# Tuning a minibinder against a MoaF-like protein

The starting design was a 72-residue helical minibinder that lay across the strands of its target, a bacterial MoaF-like domain-containing protein.

Target sequence: MPTIEYMASNTPSPYVFPAVGNLYEVDYGGDLLVRLEFHSISSLTIYGMKGKYKDFVETVKIEVTPLRQDVFMVAWQEENQTTVVHVEDFGKGVIYANITKPGNEFMRIEGPFRRVE

Starting binder: EDLFSEMSPAIRDRFLDRLIELEENADNSEFYPGGREEFLERTRRQLGPGDAPEFDEALEERLREREAAAQQ

The predicted pose of the binder on its target:
């Protein structure tokens, strides 16, 4: 029976999160046109741009996990307990979003994103 | 947490400018039936209670700066 030694990594990630200080727009389709303003590695603000989400604003605490060059997992929870996990691929310009809303509504969506500012 | 205090000055100014622009629309928003006051209260809560005084002071200062620039 092989012995598996599980060690927590103490090595800093070589991948720098490129989004801090920038504003991005992601188009998931339909009314889900959203801007993301990254304030630090610990926070962003979500801006709804269109339709029933127009003028929605929420600032959230985030956790960023580098996955590989140009690809980052970003996770947060909103005040209404919506839970969001992004995979943000800065190389391909696509965000993959997993969103669980109150009442067990689960959305798995993706869209192109671009830097706006 | 201290989300506002972690922002650099330039990032903070951009954040405040966007909030100021959006609070002008808050009275017509289904998300903020209490208008501007509700919008700001939610923002304070989201930033963290420890940052609320610093946020309030910075917002007032930014509003004064924007008013002064508009009179130029």
């Amino acid at each position: 029976m092989p012995t598996i030694e599980y060690m927590a990594s103490n090595t800093p990630s070589p991948y720098v999160f490129p989004a801090v200080g920038n504003l991005y727009e992601v188009d998931y389709g339909g009314d889900l046109l959203v801007r993301l303003e990254f304030h630090s590695i610990s926070s962003l603000t979500i801006y709804g741009m269109k339709g029933k989400y127009k003028d929605f604003v929420e600032t959230v605490k985030i956790e960023v996990t580098p996955l590989r060059q140009d690809v980052f997992m970003v996770a947060w929870q909103e005040e209404n307990q919506t839970t969001v996990v992004h995979v943000e691929d800065f190389g391909k310009g696509v965000i993959y979003a997993n969103i669980t809303k109150p009442g067990n509504e689960f959305m798995r969506i993706e869209g192109p994103f671009r830097r706006v500012e | 947490e201290d989300l506002f205090s972690e922002m650099s000055p330039a990032i903070r100014d951009r954040f405040l400018d966007r909030l100021i622009e959006l609070e002008e629309n808050a009275d017509n928003s289904e998300f903020y039936p209490g208008g501007r006051e509700e919008f700001l209260e939610r923002t304070r809560r989201q930033l963290g209670p420890g940052d609320a005084p610093e946020f309030d002071e910075a917002l007032e200062e930014r509003l004064r700066e924007r008013e002064a620039a508009a009179q130029q």

Every structure and binding outcome here is a prediction, with no experimental measurement behind it.

In the binder's opening loop, E1 paired with target K61, L3 rested on target S43 and K61, and M7 met target H39. Helix 1 placed I11 and F15 against that same histidine, R14 at the backbone of target G21, and R18 and L22 on target Y47. In the next loop, F31 lay against target Y53 and F56, while Y32 hydrogen-bonded to the backbone of target V57. Helix 2 brought F39, R45 and Q46 to target V57 through T59 and E79.

## Mutant 1

The predicted affinity of the R18→S, R45→H mutant came out far behind that of the starting design. Binder R18 had formed salt bridges with target E37 and E117, and binder R45 with target E79. The mutant adopted a different pose, with S18 against target M73 and H45 against target Y96 and E110. Removing positive charges that matched the acidic site probably released the original placement.

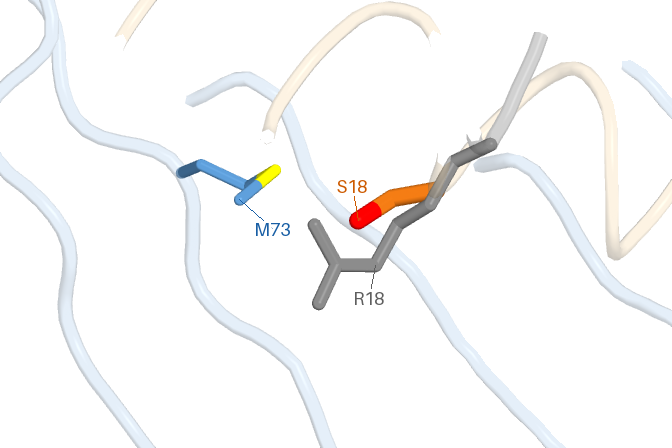
R18→S near target M73, with the old binder laid onto the new pose; the old side chain is gray, the new one orange and target residues blue. The close-ups each come from a single predicted structure, whose polar contacts are dashed; the text goes by what most predictions agree on, which may be fewer bonds.

## Mutant 2

With R14→N and Q46→N, the binder was predicted to grip the target worse. In helix 1, N14 lost arginine's hydrogen bond to the backbone of target G21. In helix 2, N46 still bonded to the backbone of target T59 but no longer lay against target E58 and E79. The salt bridge from binder E1 to target K61 also disappeared. Both asparagines may have been too short.

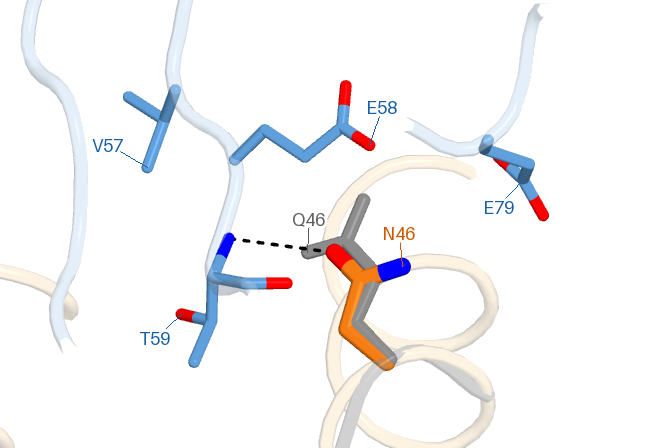
Q46→N beside target V57, E58, T59 and E79.

## Mutant 3

The R36→S, R45→A, Q46→R, D56→L mutant was set against the running best, and its computed binding was far inferior. No reliable placement emerged. Binder R36 and D56 had made no lasting target contact, whereas R45 and Q46 had both engaged target E79. The latter pair are the likelier cause, although the changes were not separated.

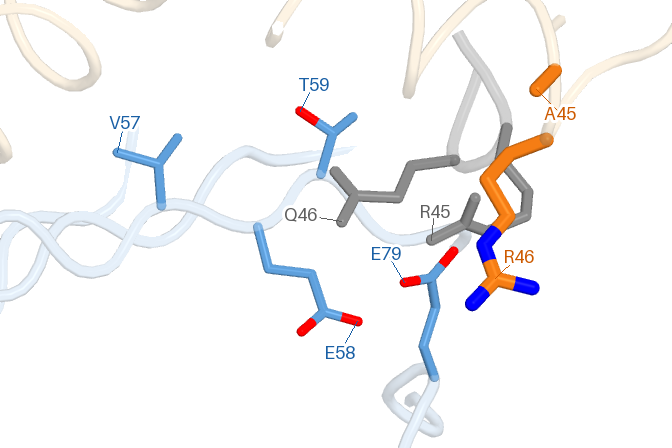
Q46→R and R45→A, laid onto the earlier pose, near target E58, T59 and E79.

## Mutant 4

With L3→M, M7→A, R18→I and R45→Q introduced, predicted affinity fell sharply. The binder's position became uncertain, so only the old contacts offered clues. Alanine would cover less of target H39 than methionine had, and isoleucine could not replace the salt bridges from binder R18 to target E37 and E117. No single change could be blamed.

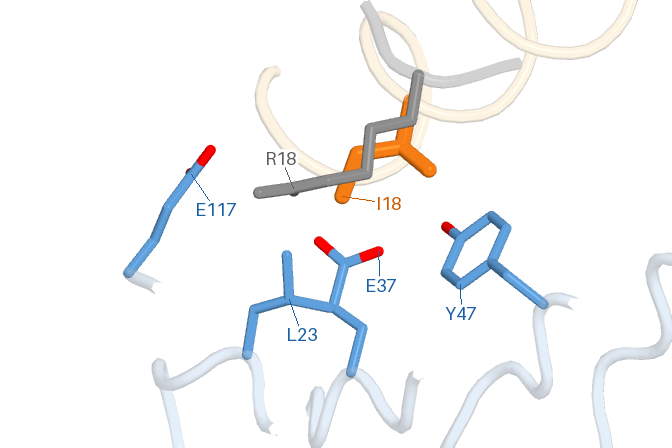
R18→I, laid onto the earlier pose, among target L23, E37, Y47 and E117.

## Mutant 5

Applied together, R14→N and Q46→L were predicted to be highly detrimental to binding. The complex could not be modelled with confidence. This binder differed from mutant 2 only in having leucine instead of asparagine at position 46, and it fared worse. An amide side chain can hydrogen-bond to the backbone of target T59 and leucine cannot, which plausibly explains the gap.

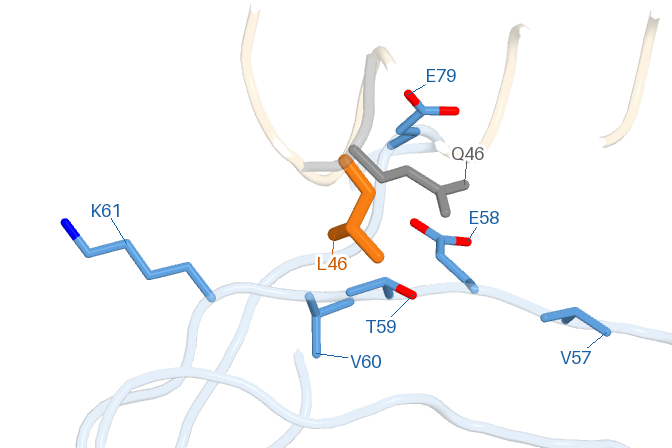
Q46→L, laid onto the earlier pose, beside target V57 through K61 and E79.

## Mutant 6

The F15→L, F31→Y mutant was expected to associate far less readily than the running best. Binder position 15, in helix 1, shifted from target H39 to T45. In the loop, F31 had rested on target Y53 and F56, but Y31 only grazed target K52 and Y53. Binder R18 also lost its salt bridge to target E37. Even these conservative changes seemed to disturb the fit.

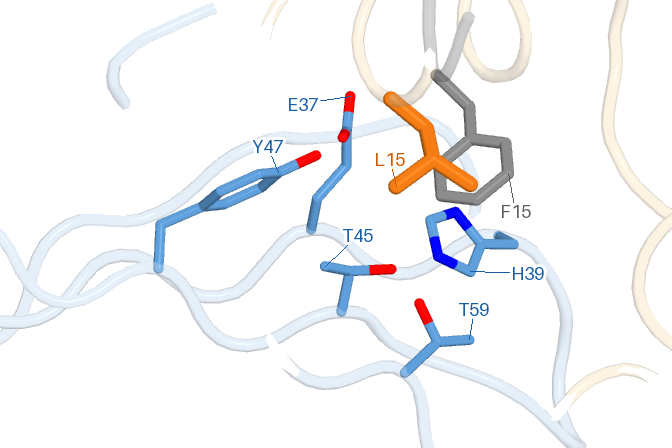
F15→L among target E37, H39, T45 and Y47.

## Mutant 7

For L3→F with L22→I, modelled affinity came out far behind the running best. Binder F3 kept leucine's contacts with target S43 and K61, but I22 left target Y47 for D55 and V57. Binder R14 traded target G21 for a salt bridge with E117, binder F15 moved from target H39 to T45, and binder E1 lost its salt bridge. The new shapes may have nudged helix 1 out of place.

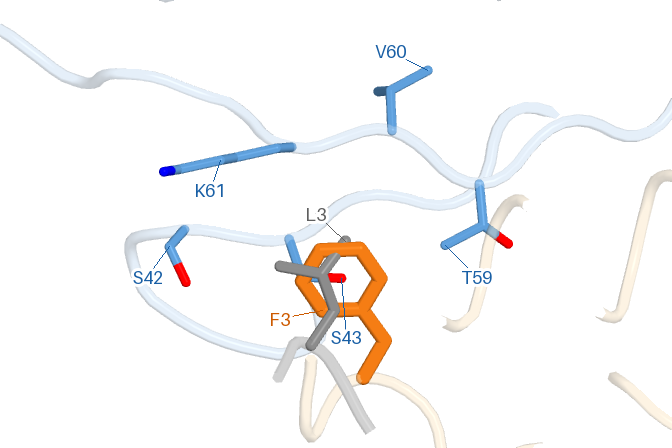
L3→F beside target S42, S43, V60 and K61.

## Mutant 8

With R42→Y and Q46→N, both in helix 2, the binder's predicted grip was much worse. Binder R42 had only brushed target E79, while Q46 had lain against target E58, T59 and E79. No dependable pose remained. Since N46 had allowed a pose in mutant 2, replacing a positive charge with a bulky ring near the target glutamate may have added to the damage.

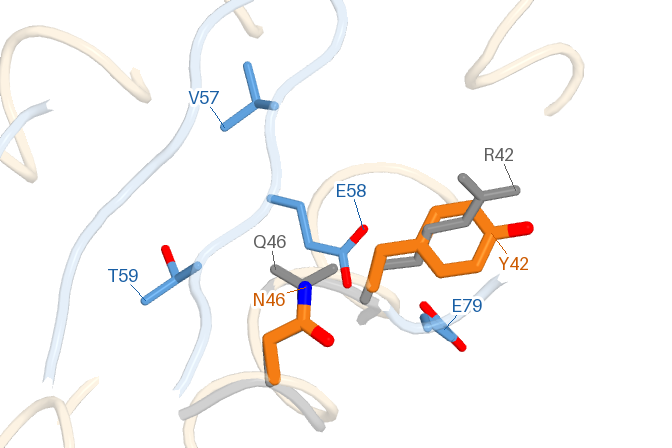
Q46→N and R42→Y near target E58, T59 and E79.

## Mutant 9

The E6→T, R14→P, R18→M, Y32→E mutant showed far poorer computed binding than the running best. Its placement was unresolved. Proline could have distorted helix 1, methionine lacked the charge to pair with target E37 and E117, and glutamate might not have preserved the bond from binder Y32 to the backbone of target V57.

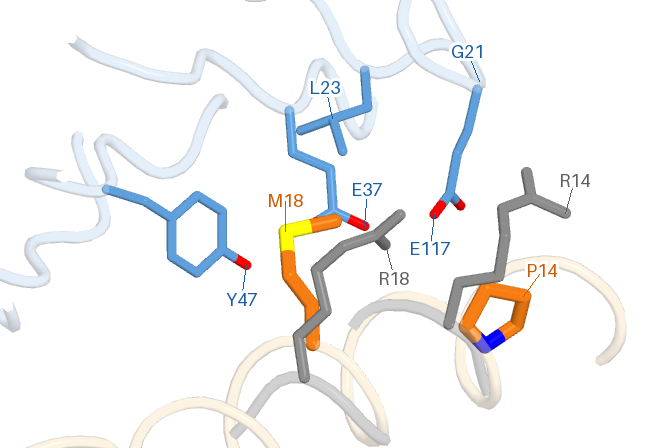
R18→M and R14→P, laid onto the earlier pose, near target G21, E37, Y47 and E117.

## Mutant 10

With R45→Q and E57→A introduced, predicted affinity rose. Binder position 45 gave up its salt bridge to target E79, and the neighbouring binder Q46 gained a hydrogen bond to that glutamate. Binder position 57, in helix 3, had no stable target contact before or after. The new bond may have helped, as may removing a negative charge from a binder facing an acidic site. This mutant became the running best.

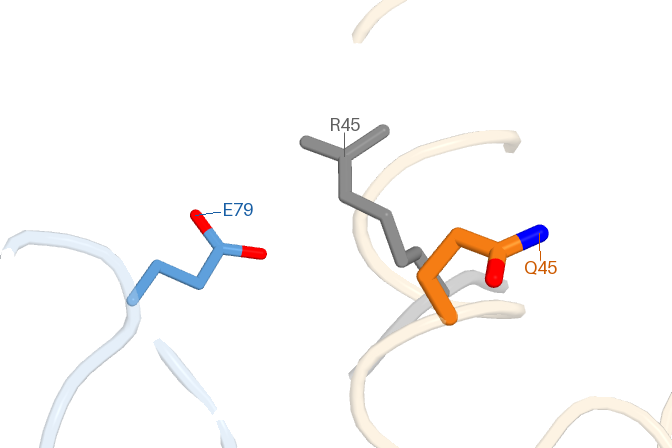
R45→Q near target E79.

## Mutant 11

Applied to the new running best, F15→Q and Q46→H were predicted to harm binding severely. No trustworthy pose was found. Binder F15 had offered target H39 an aromatic surface, which glutamine lacks, and a rigid histidine ring may have been unable to reproduce the hydrogen bonds from binder Q46 to target T59 and E79.

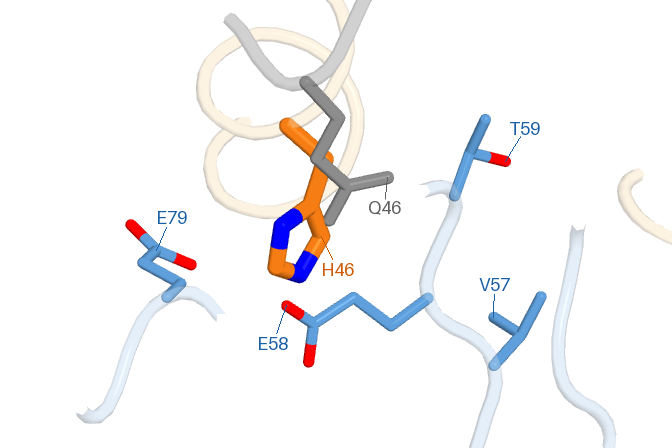
Q46→H beside target V57, E58, T59 and E79.

## Mutant 12

The E1→Y, L3→F, R14→Q, Q46→N mutant was expected to associate much less readily than the running best. Binder E1 and L3 had both leaned on target K61, while R14 and Q46 had bonded to the target backbone at G21 and T59. The mutant had no clear pose, perhaps because the opening loop and helices 1 and 2 were disturbed at once.

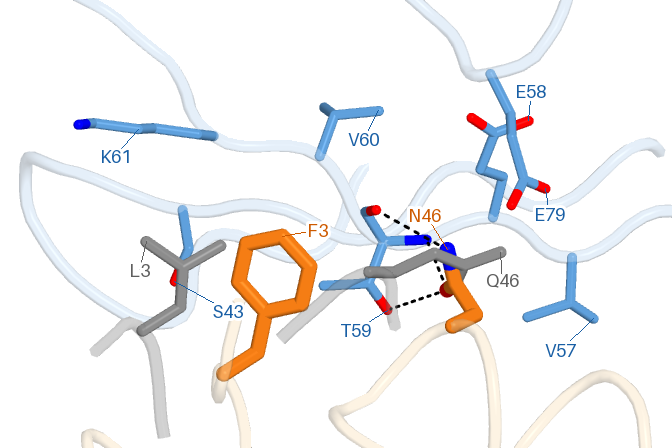
Q46→N and L3→F near target S43, T59, K61 and E79.

## Mutant 13

The predicted affinity of the R14→N, E30→Y mutant came out behind the running best. Binder N14 merely skimmed target G21 and E37, losing arginine's hydrogen bond, and a new bond from the backbone of binder F15 to target E37 apparently did not compensate. Binder loop position 30 made no steady contact in either form. Together with mutant 2, this suggested that arginine's reach mattered.

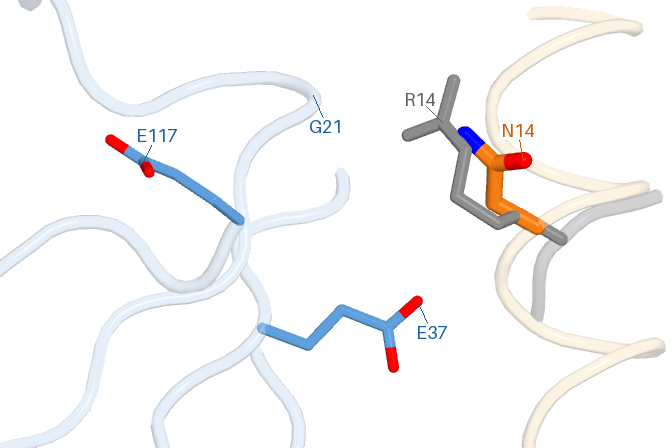
R14→N near target G21, E37 and E117.

## Mutant 14

With E1→D, T43→I, Q45→R and E54→R, the binder was predicted to grip the target better. The restored R45 again formed a salt bridge with target E79, I43 lightly touched target V57 and T59, and F15 gained contact with target T45. Binder D1 left target K61, and R54 in helix 3 made no lasting contact. Binder L22, F31 and R42 lost contacts with target V57, D55 and E79, respectively.

These mixed shifts singled out no cause, though a more positive binder may have suited the acidic site. All four changes were carried forward.

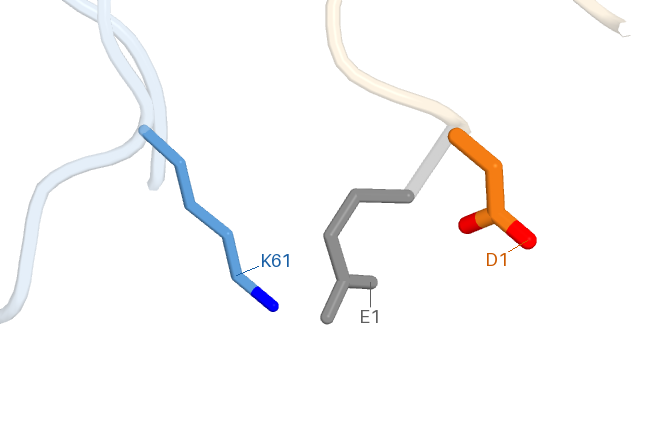
E1→D near target K61.

## Mutant 15

The F15→V, L22→F mutant was compared with the running best, and its modelled binding was far inferior. Binder V15 kept target H39 but exchanged target T45 for E37. Binder F22 kept target Y47 and added target D55 and V57. The contacts alone did not explain the drop; the loss of the ring at position 15 or crowding at 22 might.

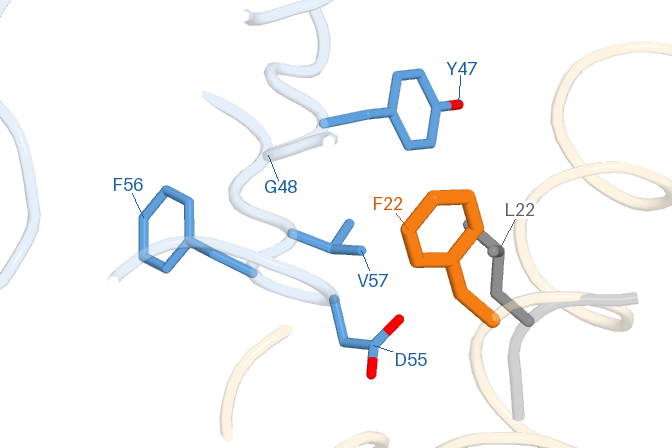
L22→F among target Y47, D55, F56 and V57.

## Mutant 16

With L19→N and F39→M introduced, computed affinity fell steeply. Binder L19 in helix 1 had grazed target Y47 and V57, and F39 in helix 2 had rested on target V57. Neither replacement held a steady contact. Binder F15 and L22 also left target T45 and Y47, and binder Q46 lost its bond to target E79. The original hydrophobic pair may have helped position both helices.

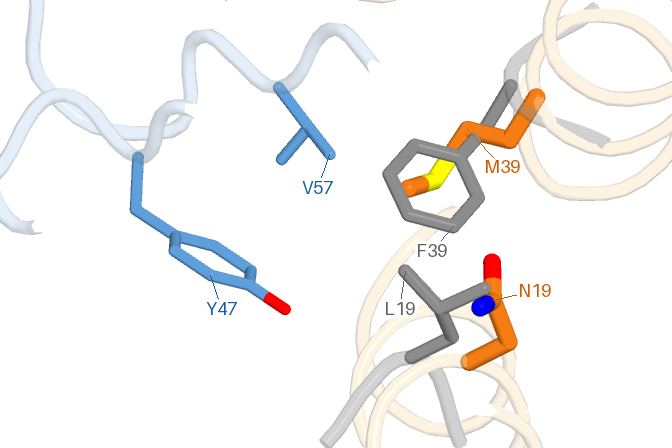
F39→M and L19→N near target Y47 and V57.

## Mutant 17

Applied to the running best, L3→M and N25→Q were predicted to benefit binding. Binder M3 kept target S43 and K61 and reached target V60 in place of S42, perhaps because its flexible, unbranched chain fitted along the strand. Binder Q25, like the asparagine before it, only brushed target D55. Binder E6 gained a hydrogen bond to target S42, and binder S29 settled against target D55. Both changes were kept.

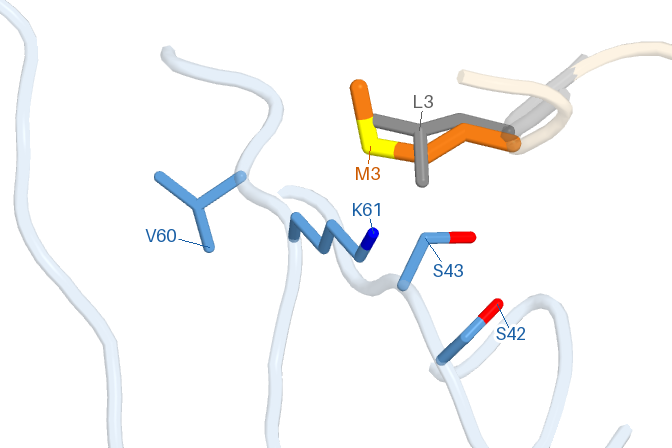
L3→M beside target S42, S43, V60 and K61.

## Mutant 18

The M3→L, I11→V mutant was expected to associate far less readily than the running best. Binder L3 lost methionine's contact with target V60, and V11 in helix 1 kept target H39 but no longer reached target G21. Both replacements were hydrophobic yet shorter, suggesting that length mattered at these sites.

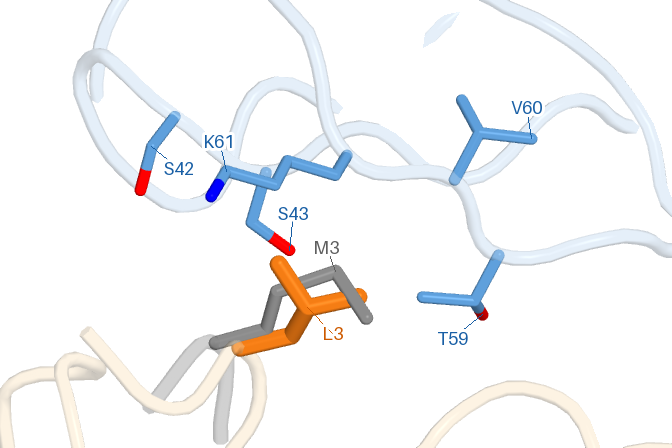
M3→L beside target S43, V60 and K61.

## Mutant 19

For I11→V with Q25→N, predicted affinity came out behind the running best. Binder V11 again lost target G21, while binder N25 and S29 both lost touch with target D55. Mutant 18 shared I11→V and suffered more, which suggested that M3 contributed more than Q25.

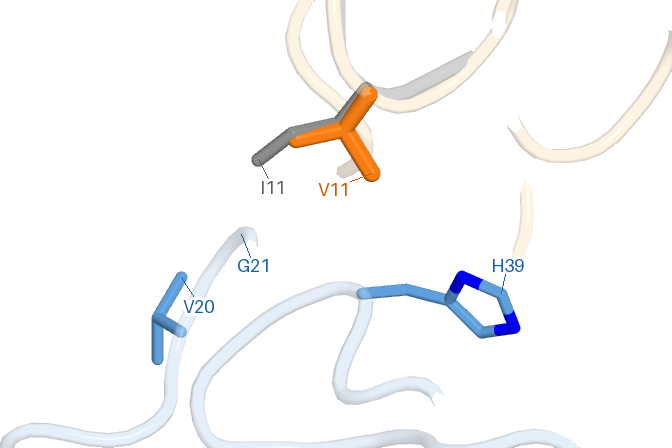
I11→V near target V20, G21 and H39.

## The resulting design

Mutant 17 was the best overall, with a confidently modelled interface and far better predicted binding than the start. It carried E1→D, L3→M, N25→Q, T43→I, E54→R and E57→A, with position 45 back at arginine.

Final binder: DDMFSEMSPAIRDRFLDRLIELEEQADNSEFYPGGREEFLERIRRQLGPGDAPRFDAALEERLREREAAAQQ

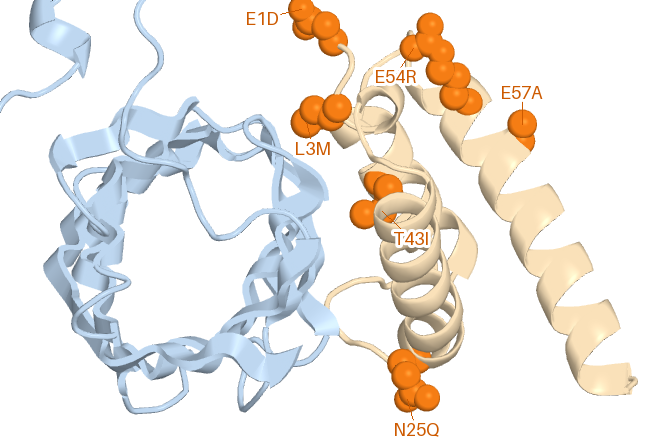
The final complex, with the target pale blue, the binder pale orange and side chains that differ from the start as orange spheres.

## What this target wants from a binder

The predictions favored long polar side chains at the anchoring positions: binder R18 between target E37 and E117, R14 at the backbone of target G21, and Q46 linking the backbone of target T59 with E79. Binder R45 also paired with target E79, though one improved design did without it.

For packing, they favored methionine at binder position 3 against target S43, V60 and K61, and binder M7, I11 and F15 around target H39. The better designs also kept L22 on target Y47, F31 against target K52, Y53, K54 and F56, and L19, Y32 and F39 near target V57.

Because changes came in groups, these preferences remain inferences. The predictions argued against removing the arginines at binder positions 14 and 18, replacing Q46, shortening I11, or assuming that one hydrophobic side chain could stand in for another of a different shape.